# Reading a Minibinder Interface on Peptide-Methionine (S)-S-Oxide Reductase

The surface covered by this binder is built mostly from loops. It mixes charged side chains, exposed backbone and a greasy patch rich in proline and aromatic residues. The target is peptide-methionine (S)-S-oxide reductase, an enzyme that repairs oxidized methionine. The binder is a 66-residue minibinder.

Target sequence: MGTVAATRRCPAALLRAGRARLGAAGGARAFLLGAAPAGMLEPSKCLPGNAETNRKAPKADDKHHTLGTRLHPPFPEGTEMIVLGMGCFWCSEDLYMRRKGIHSTHVGYAQGVTENPTYAEVCTGKTNHNEVVRLVYHPDQVSLEDLLATFFEKHDPTTPNQQGNDMGTQYRSGIYYYSESQAAVAEEMKDKYQKALDSLQGPGAFGTVVTEIEPAKTFYYAELEHQQYDAKPFARGYCGLRPIGVPFPQDE

Starting design: QDKYPYVFFDPEGYEQPARDPVDIYEKLKRLGGKIKDLRVFDNQTLKELDPKMLRESIEKIKRLLE

This is the structural model for those sequences.
Amino acid sequence: MGTVAATRRCPAALLRAGRARLGAAGGARAFLLGAAPAGMLEPSKCLPGNAETNRKAPKADDKHHTLGTRLHPPFPEGTEMIVLGMGCFWCSEDLYMRRKGIHSTHVGYAQGVTENPTYAEVCTGKTNHNEVVRLVYHPDQVSLEDLLATFFEKHDPTTPNQQGNDMGTQYRSGIYYYSESQAAVAEEMKDKYQKALDSLQGPGAFGTVVTEIEPAKTFYYAELEHQQYDAKPFARGYCGLRPIGVPFPQDE
Amino acid sequence: QDKYPYVFFDPEGYEQPARDPVDIYEKLKRLGGKIKDLRVFDNQTLKELDPKMLRESIEKIKRLLE
Repeated sequence: MGTVAATRRCPAALLRAGRARLGAAGGARAFLLGAAPAGMLEPSKCLPGNAETNRKAPKADDKHHTLGTRLHPPFPEGTEMIVLGMGCFWCSEDLYMRRKGIHSTHVGYAQGVTENPTYAEVCTGKTNHNEVVRLVYHPDQVSLEDLLATFFEKHDPTTPNQQGNDMGTQYRSGIYYYSESQAAVAEEMKDKYQKALDSLQGPGAFGTVVTEIEPAKTFYYAELEHQQYDAKPFARGYCGLRPIGVPFPQDE
Repeated sequence: QDKYPYVFFDPEGYEQPARDPVDIYEKLKRLGGKIKDLRVFDNQTLKELDPKMLRESIEKIKRLLE
């Protein structure tokens, strides 16, 4: 009977296949059991969180499965970080981790309200956390602009609180920065991509880029089994990212 | 409005976010860690804080809470 996979996708993806049409106004109010909320919840309506660190998270000395580098600090002098939400973090991490200039990657939960979240809790849509990948990169080997061009090209940044068939606030598009210069680059790149979308077809053909750009908040490591998931032998090779198909514009 | 400007590692190696030096001390005590072994990182830059200054602050807090 059922093959035991190491990790299952969030149950919310199964609910989409048979769901009734819902109106666009006011966001869906989940009446039925387990349905993910349409939007961010007031903090008082989120799950209570956990006093203890997730004991399935990587420990200080655990290494990146593919790169052999550290998952936790310290990282090499001169590296920088950026946190990206672009849909399922398995595929998001796999997109970047072999890129020249990337020292390390790790997946986690960020920008939400509950403490010490678990994968199962985030899957409920009641933590306000996003599934994210954090990149540790050498800025003299790969620019933030190049990383963000890949970001915009490789997912759909126009669908609020969803990516392809993955529905929920944990799949929202976001760039979470550690410096004001990173924020400026992110805003500029978002504007350039919106203009590229607008120039190809009439208004509404590709929608509005809804990527949120915010300071990075506390990053919580996802469980070790989620780290470098698509590089591991038991992975099924799933990728839920659904690029629009519009290249990021080149200046030259 | 970062809620946890500090992170440290507990004796088992798990990363622990912390609000301030008092929170560090209380979590360290609860988790069975020793001040002399404590390493704390800035949660925004992931750079290690000066261990001598940190230890002095935590020892002062220990005295105040006893």

In the starting model, the binder's first strand and the loop around Phe41 and Leu46 cover target residues His72, Pro73, Phe75 and Met81. Its second strand, with Gly13, Tyr14 and Glu15, runs along target residues Thr53 to Ala60. Salt bridges surround this core: binder Lys3 with target Glu115, Glu12 with Arg55, Arg30 with Glu52, and Lys47 with Glu77. The structures are models, and whether each change helped or hurt binding was computed, not tested by experiment.

Each round below altered the current lead, the best design up to that point.

## Round 1: Phe9 to Tyr

Phe9, on the binder's first strand, packed against target residues Ala60, His72 and Pro73. The substitution to Tyr kept the aromatic ring and added a hydroxyl. It is expected to be a stronger binder, and it became the current lead. Tyr9 held all three contacts and gained a hydrogen bond to His72, which probably accounts for the benefit. Two contacts elsewhere disappeared: Glu15's hydrogen bond to His72 and Lys47's salt bridge with Glu77.

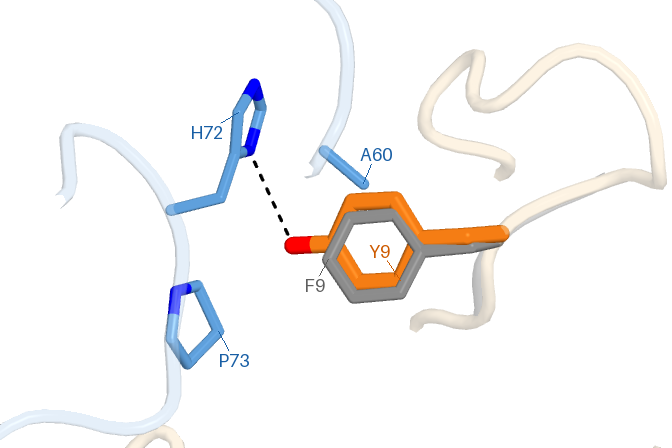
Phe9 to Tyr, with the old side chain in gray, the new one in orange and target residues Ala60, His72 and Pro73 in blue. In every panel, a dashed line is a polar contact in that particular model; the description keeps to bonds found in a majority of the models.

## Round 2: Glu26 to Gln

Glu26 sits on the binder's first helix and had no lasting contact with the target. The substitution removed its negative charge. It is predicted to be neutral, so the lead stayed as it was. Gln26 made no steady contact either, in keeping with a position away from the interface.

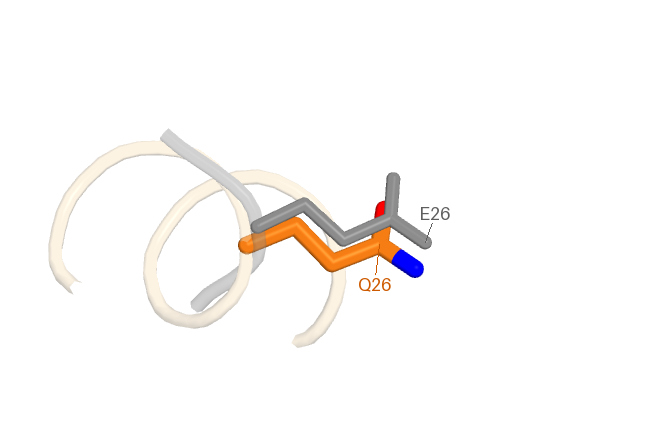
Glu26 to Gln, with no target residue close enough to be drawn.

## Round 3: Tyr9 to Ile

This substitution returned to position 9, where Tyr9 now packed on Ala60, His72 and Pro73 and hydrogen-bonded to His72. Ile is greasy but has no ring. A large loss of affinity is predicted, and Tyr9 was retained. Ile9 kept only Ala60. Glu15 regained its hydrogen bond to His72 but lost its backbone hydrogen bond to Thr53, while Pro17 came to rest on Thr218. The likely reason is that Ile cannot replace the aromatic contact with His72 and Pro73.

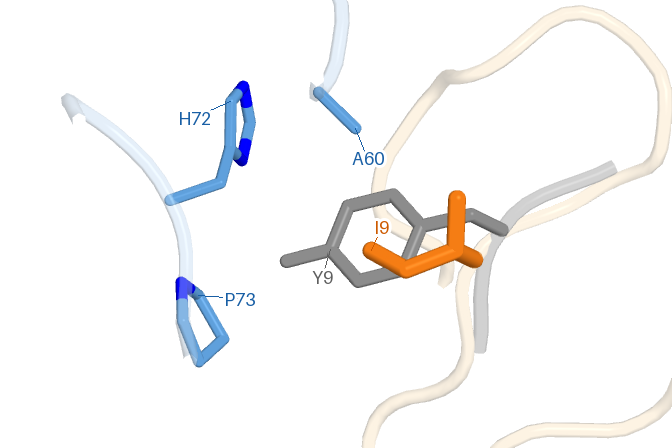
Tyr9 to Ile, shown with target residues Ala60, His72 and Pro73.

## Round 4: Arg19 to Lys

Arg19, in a binder loop, had no steady target contact, and Lys preserves its positive charge. The substitution is expected to leave affinity about the same, and the lead did not change. Lys19 also touched nothing consistently. The salt bridge between binder Lys47 and target Glu77 reappeared, without any predicted advantage.

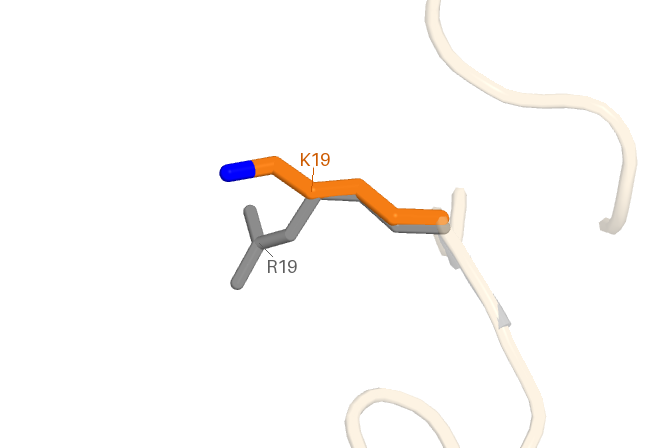
Arg19 to Lys, with no target residue within drawing distance.

## Round 5: Pro17 to Lys

Pro17, on the binder's second strand, made only glancing contact with target residues Thr53, Asn116 and Tyr220. Lys is longer, flexible and charged. The substitution is expected to enhance affinity by a wide margin, and it was carried forward alongside Tyr9. Lys17 lay against Thr218 and Tyr220, and its side chain hydrogen-bonded to the backbone of Phe219. Asp2 also settled on Thr218, while Tyr4 lost its packing there. Greater reach and a polar end plausibly explain the gain.

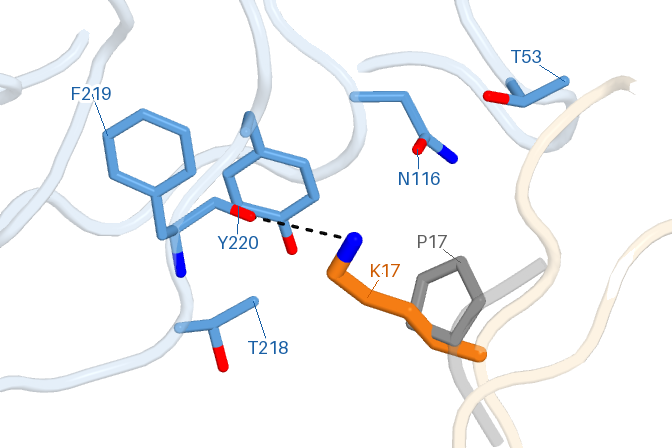
Pro17 to Lys, shown with target residues Thr53, Asn116, Thr218, Phe219 and Tyr220.

## Round 6: Glu15 to Val

Glu15, on the second strand, packed on His72 and Tyr221, while its backbone hydrogen-bonded to Thr53. Val is shorter and uncharged. The substitution is expected to hurt badly, so Glu15 remained. Val15 kept the backbone hydrogen bond but lost both packing contacts, and Lys17 lost its hydrogen bond to Phe219's backbone. Val is probably too short to cover the same surface.

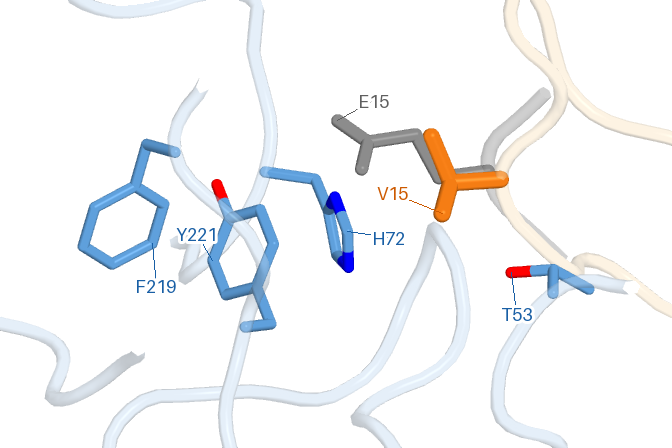
Glu15 to Val, shown with target residues Thr53, His72, Phe219 and Tyr221.

## Round 7: Asp2 to Asn

Asp2, near the binder's start, hydrogen-bonded to Thr218 and packed against it. Asn is similar in size but carries no charge. The predicted effect is neutral, and the lead was unchanged. Asn2 had no steady target contact, which suggests that Asp2's contacts add little to the predicted affinity.

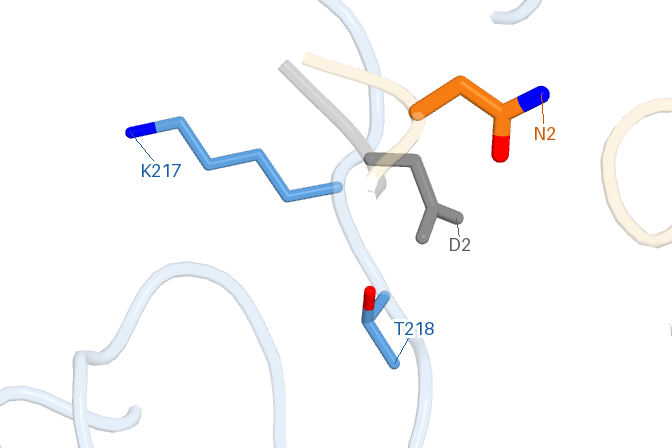
Asp2 to Asn, shown with target residues Lys217 and Thr218.

## Round 8: Tyr14 to Leu

Tyr14, on the second strand, packed on Arg55 and Lys59, and its side chain hydrogen-bonded to Arg55's backbone. Leu can pack but cannot form that bond. Little change in affinity is expected, and Tyr14 stayed. Leu14 preserved both packing contacts, and Lys47 again paired with Glu77. Packing may matter more here than the lost hydrogen bond.

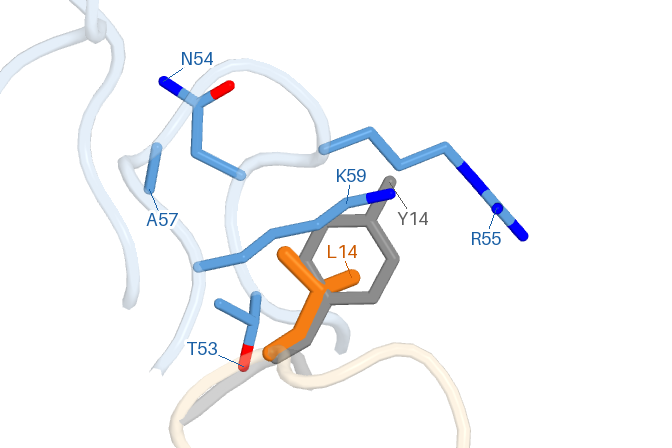
Tyr14 to Leu, shown with target residues Thr53, Asn54, Arg55, Ala57 and Lys59.

## Round 9: Tyr14 to Gln

The same Tyr14, with its packing on Arg55 and Lys59 and its hydrogen bond to Arg55's backbone, was next replaced by a polar, flexible side chain. The substitution is expected to be a much weaker binder, and the lead held. Gln14 packed only on Thr53. Glu12's salt bridge with Arg55 and Asp2's packing on Thr218 were also lost. Compared with Leu, Gln is a poor source of greasy packing, a likely part of the problem.

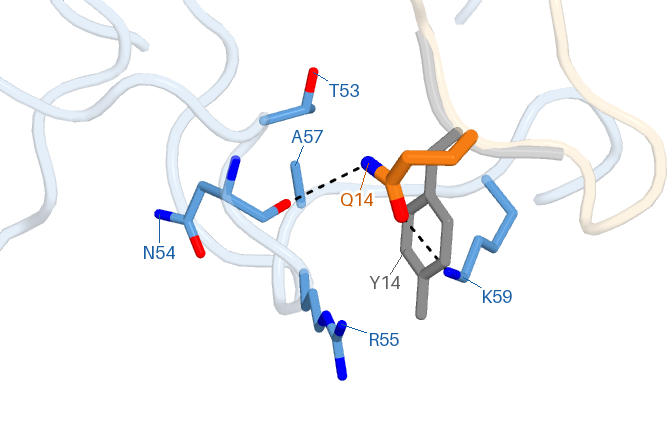
Tyr14 to Gln, shown with target residues Thr53, Asn54, Arg55, Ala57 and Lys59.

## Round 10: Leu46 to Phe

Leu46, in a binder loop, packed on Pro73, Phe75 and Met81. Phe is larger and aromatic. The substitution is predicted to be neutral, and Leu46 was kept. Phe46 held Pro73 and Met81 but exchanged Phe75 for Arg134. Tyr4 regained packing on Thr218, and Gln44 hydrogen-bonded to Tyr178's backbone. These gains and losses may roughly cancel.

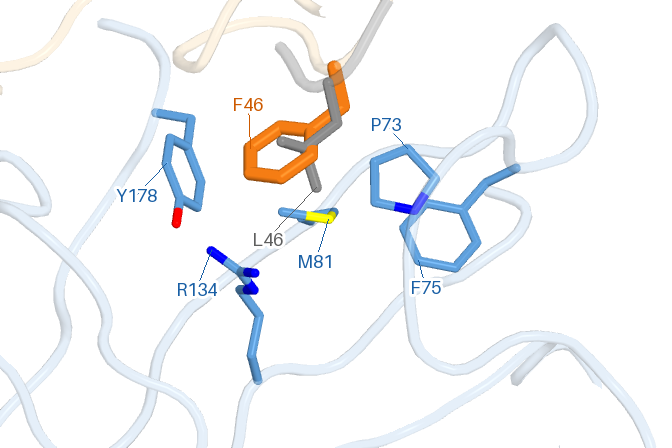
Leu46 to Phe, shown with target residues Pro73, Phe75, Met81, Arg134 and Tyr178.

## Round 11: Glu12 to Ile

Glu12, in a binder loop, formed a salt bridge with Arg55. Ile has no charge to offer. The substitution is predicted to be strongly deleterious, and Glu12 stayed. Ile12 merely grazed Lys59. Losing the charge pair is the probable cause.

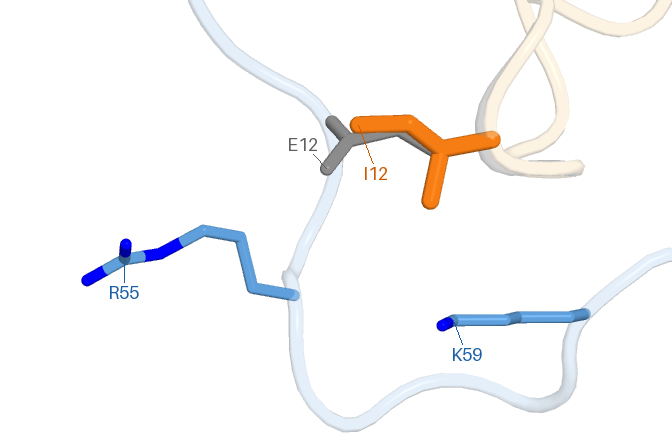
Glu12 to Ile, shown with target residues Arg55 and Lys59.

## Round 12: Arg30 to Leu

Arg30, on the first helix, formed a salt bridge with Glu52. Leu removes the positive charge. A large predicted loss followed, leaving the lead in place. Leu30 found no steady contact, so the missing salt bridge again seems the likeliest reason.

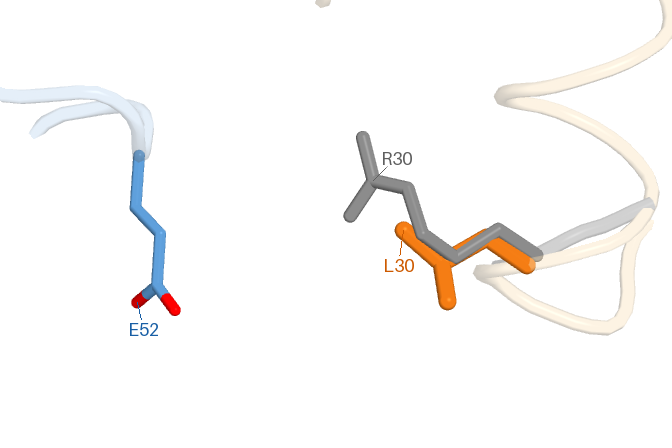
Arg30 to Leu, shown with target residue Glu52.

## Round 13: Leu46 to Val

Leu46 still packed on Pro73, Phe75 and Met81. Val is also greasy, but smaller. The substitution is expected to reduce affinity greatly, and Leu46 was retained. Val46 touched the same three residues, so the contact list does not explain the drop; a less well filled pocket is one possibility.

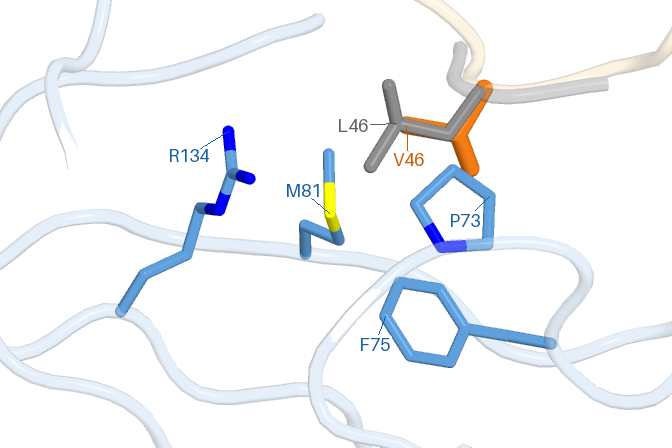
Leu46 to Val, shown with target residues Pro73, Phe75, Met81 and Arg134.

## Round 14: Glu15 to Lys

Glu15 packed on His72 and Tyr221, with its backbone bonded to Thr53. Lys reverses the side chain's charge. The substitution is expected to be far weaker, and Glu15 stayed. The modelling gave no reliable placement for this variant, so its contacts cannot be described or used to explain the loss.

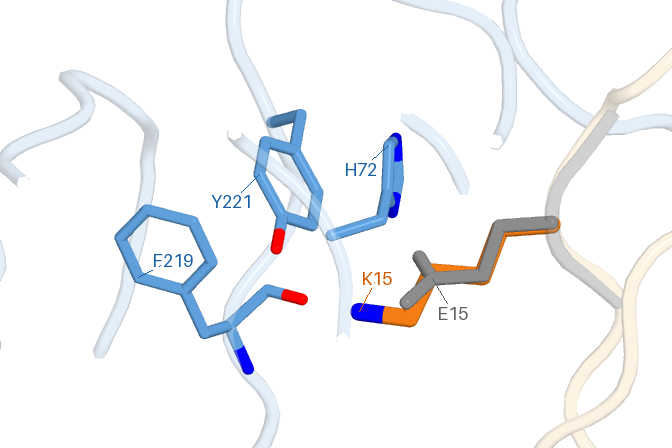
Glu15 to Lys, with the variant laid onto the earlier design's pose, shown with target residues His72, Phe219 and Tyr221.

## Round 15: Leu46 to Tyr

Leu46, with its packing on Pro73, Phe75 and Met81, was replaced by a larger aromatic side chain bearing a hydroxyl. The substitution is expected to hurt, and the lead stood. Tyr46 kept all three contacts and added packing and a hydrogen bond to Arg134. The contacts alone do not explain why it fared worse.

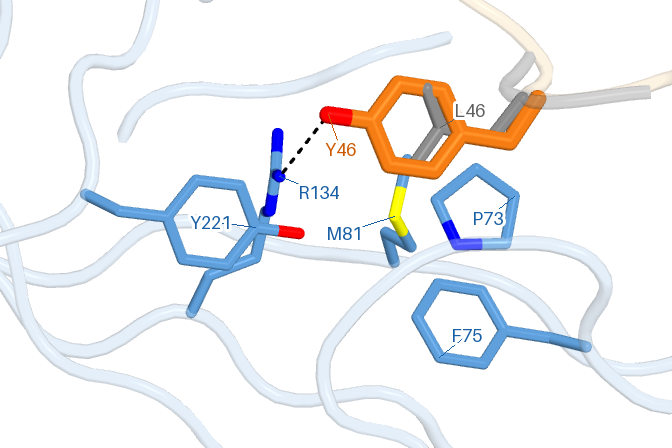
Leu46 to Tyr, shown with target residues Pro73, Phe75, Met81, Arg134 and Tyr221.

## The final design

The best design overall carries two substitutions, Phe9 to Tyr and Pro17 to Lys. It is predicted to bind far more strongly than the starting design.

Final design: QDKYPYVFYDPEGYEQKARDPVDIYEKLKRLGGKIKDLRVFDNQTLKELDPKMLRESIEKIKRLLE

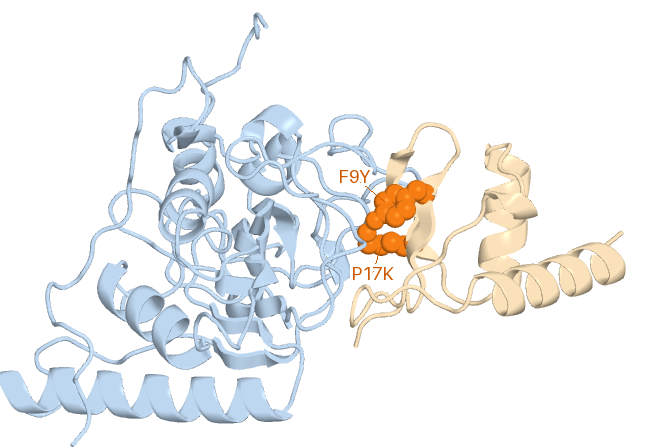
The whole final complex, with the target in pale blue, the binder in pale orange and the side chains that differ from the start as orange spheres.

## What this target wants from a binder

The predictions favor an aromatic side chain at position 9, against Ala60, His72 and Pro73, and Tyr above Phe. Position 17 favors Lys over Pro, with the reach to meet Thr218, Phe219 and Tyr220.

Charge appears to matter at two positions: an acid at 12 facing Arg55, and a base at 30 facing Glu52. Only one greasy replacement was tried at each, so other charged residues remain untested. Glu is favored at 15, where both Val and Lys were predicted to be much worse.

Position 14 seems to need packing on Arg55 and Lys59; Tyr and Leu scored alike, while Gln is best avoided. At 46, Leu and Phe are about equally favored, Val looks poor and Tyr somewhat poor, so greasiness alone is not enough, nor is an extra hydrogen bond a guarantee.

Positions 2, 19 and 26 tolerated the single, mild substitution tried at each. They may offer room for other design needs, though bolder changes there were not explored.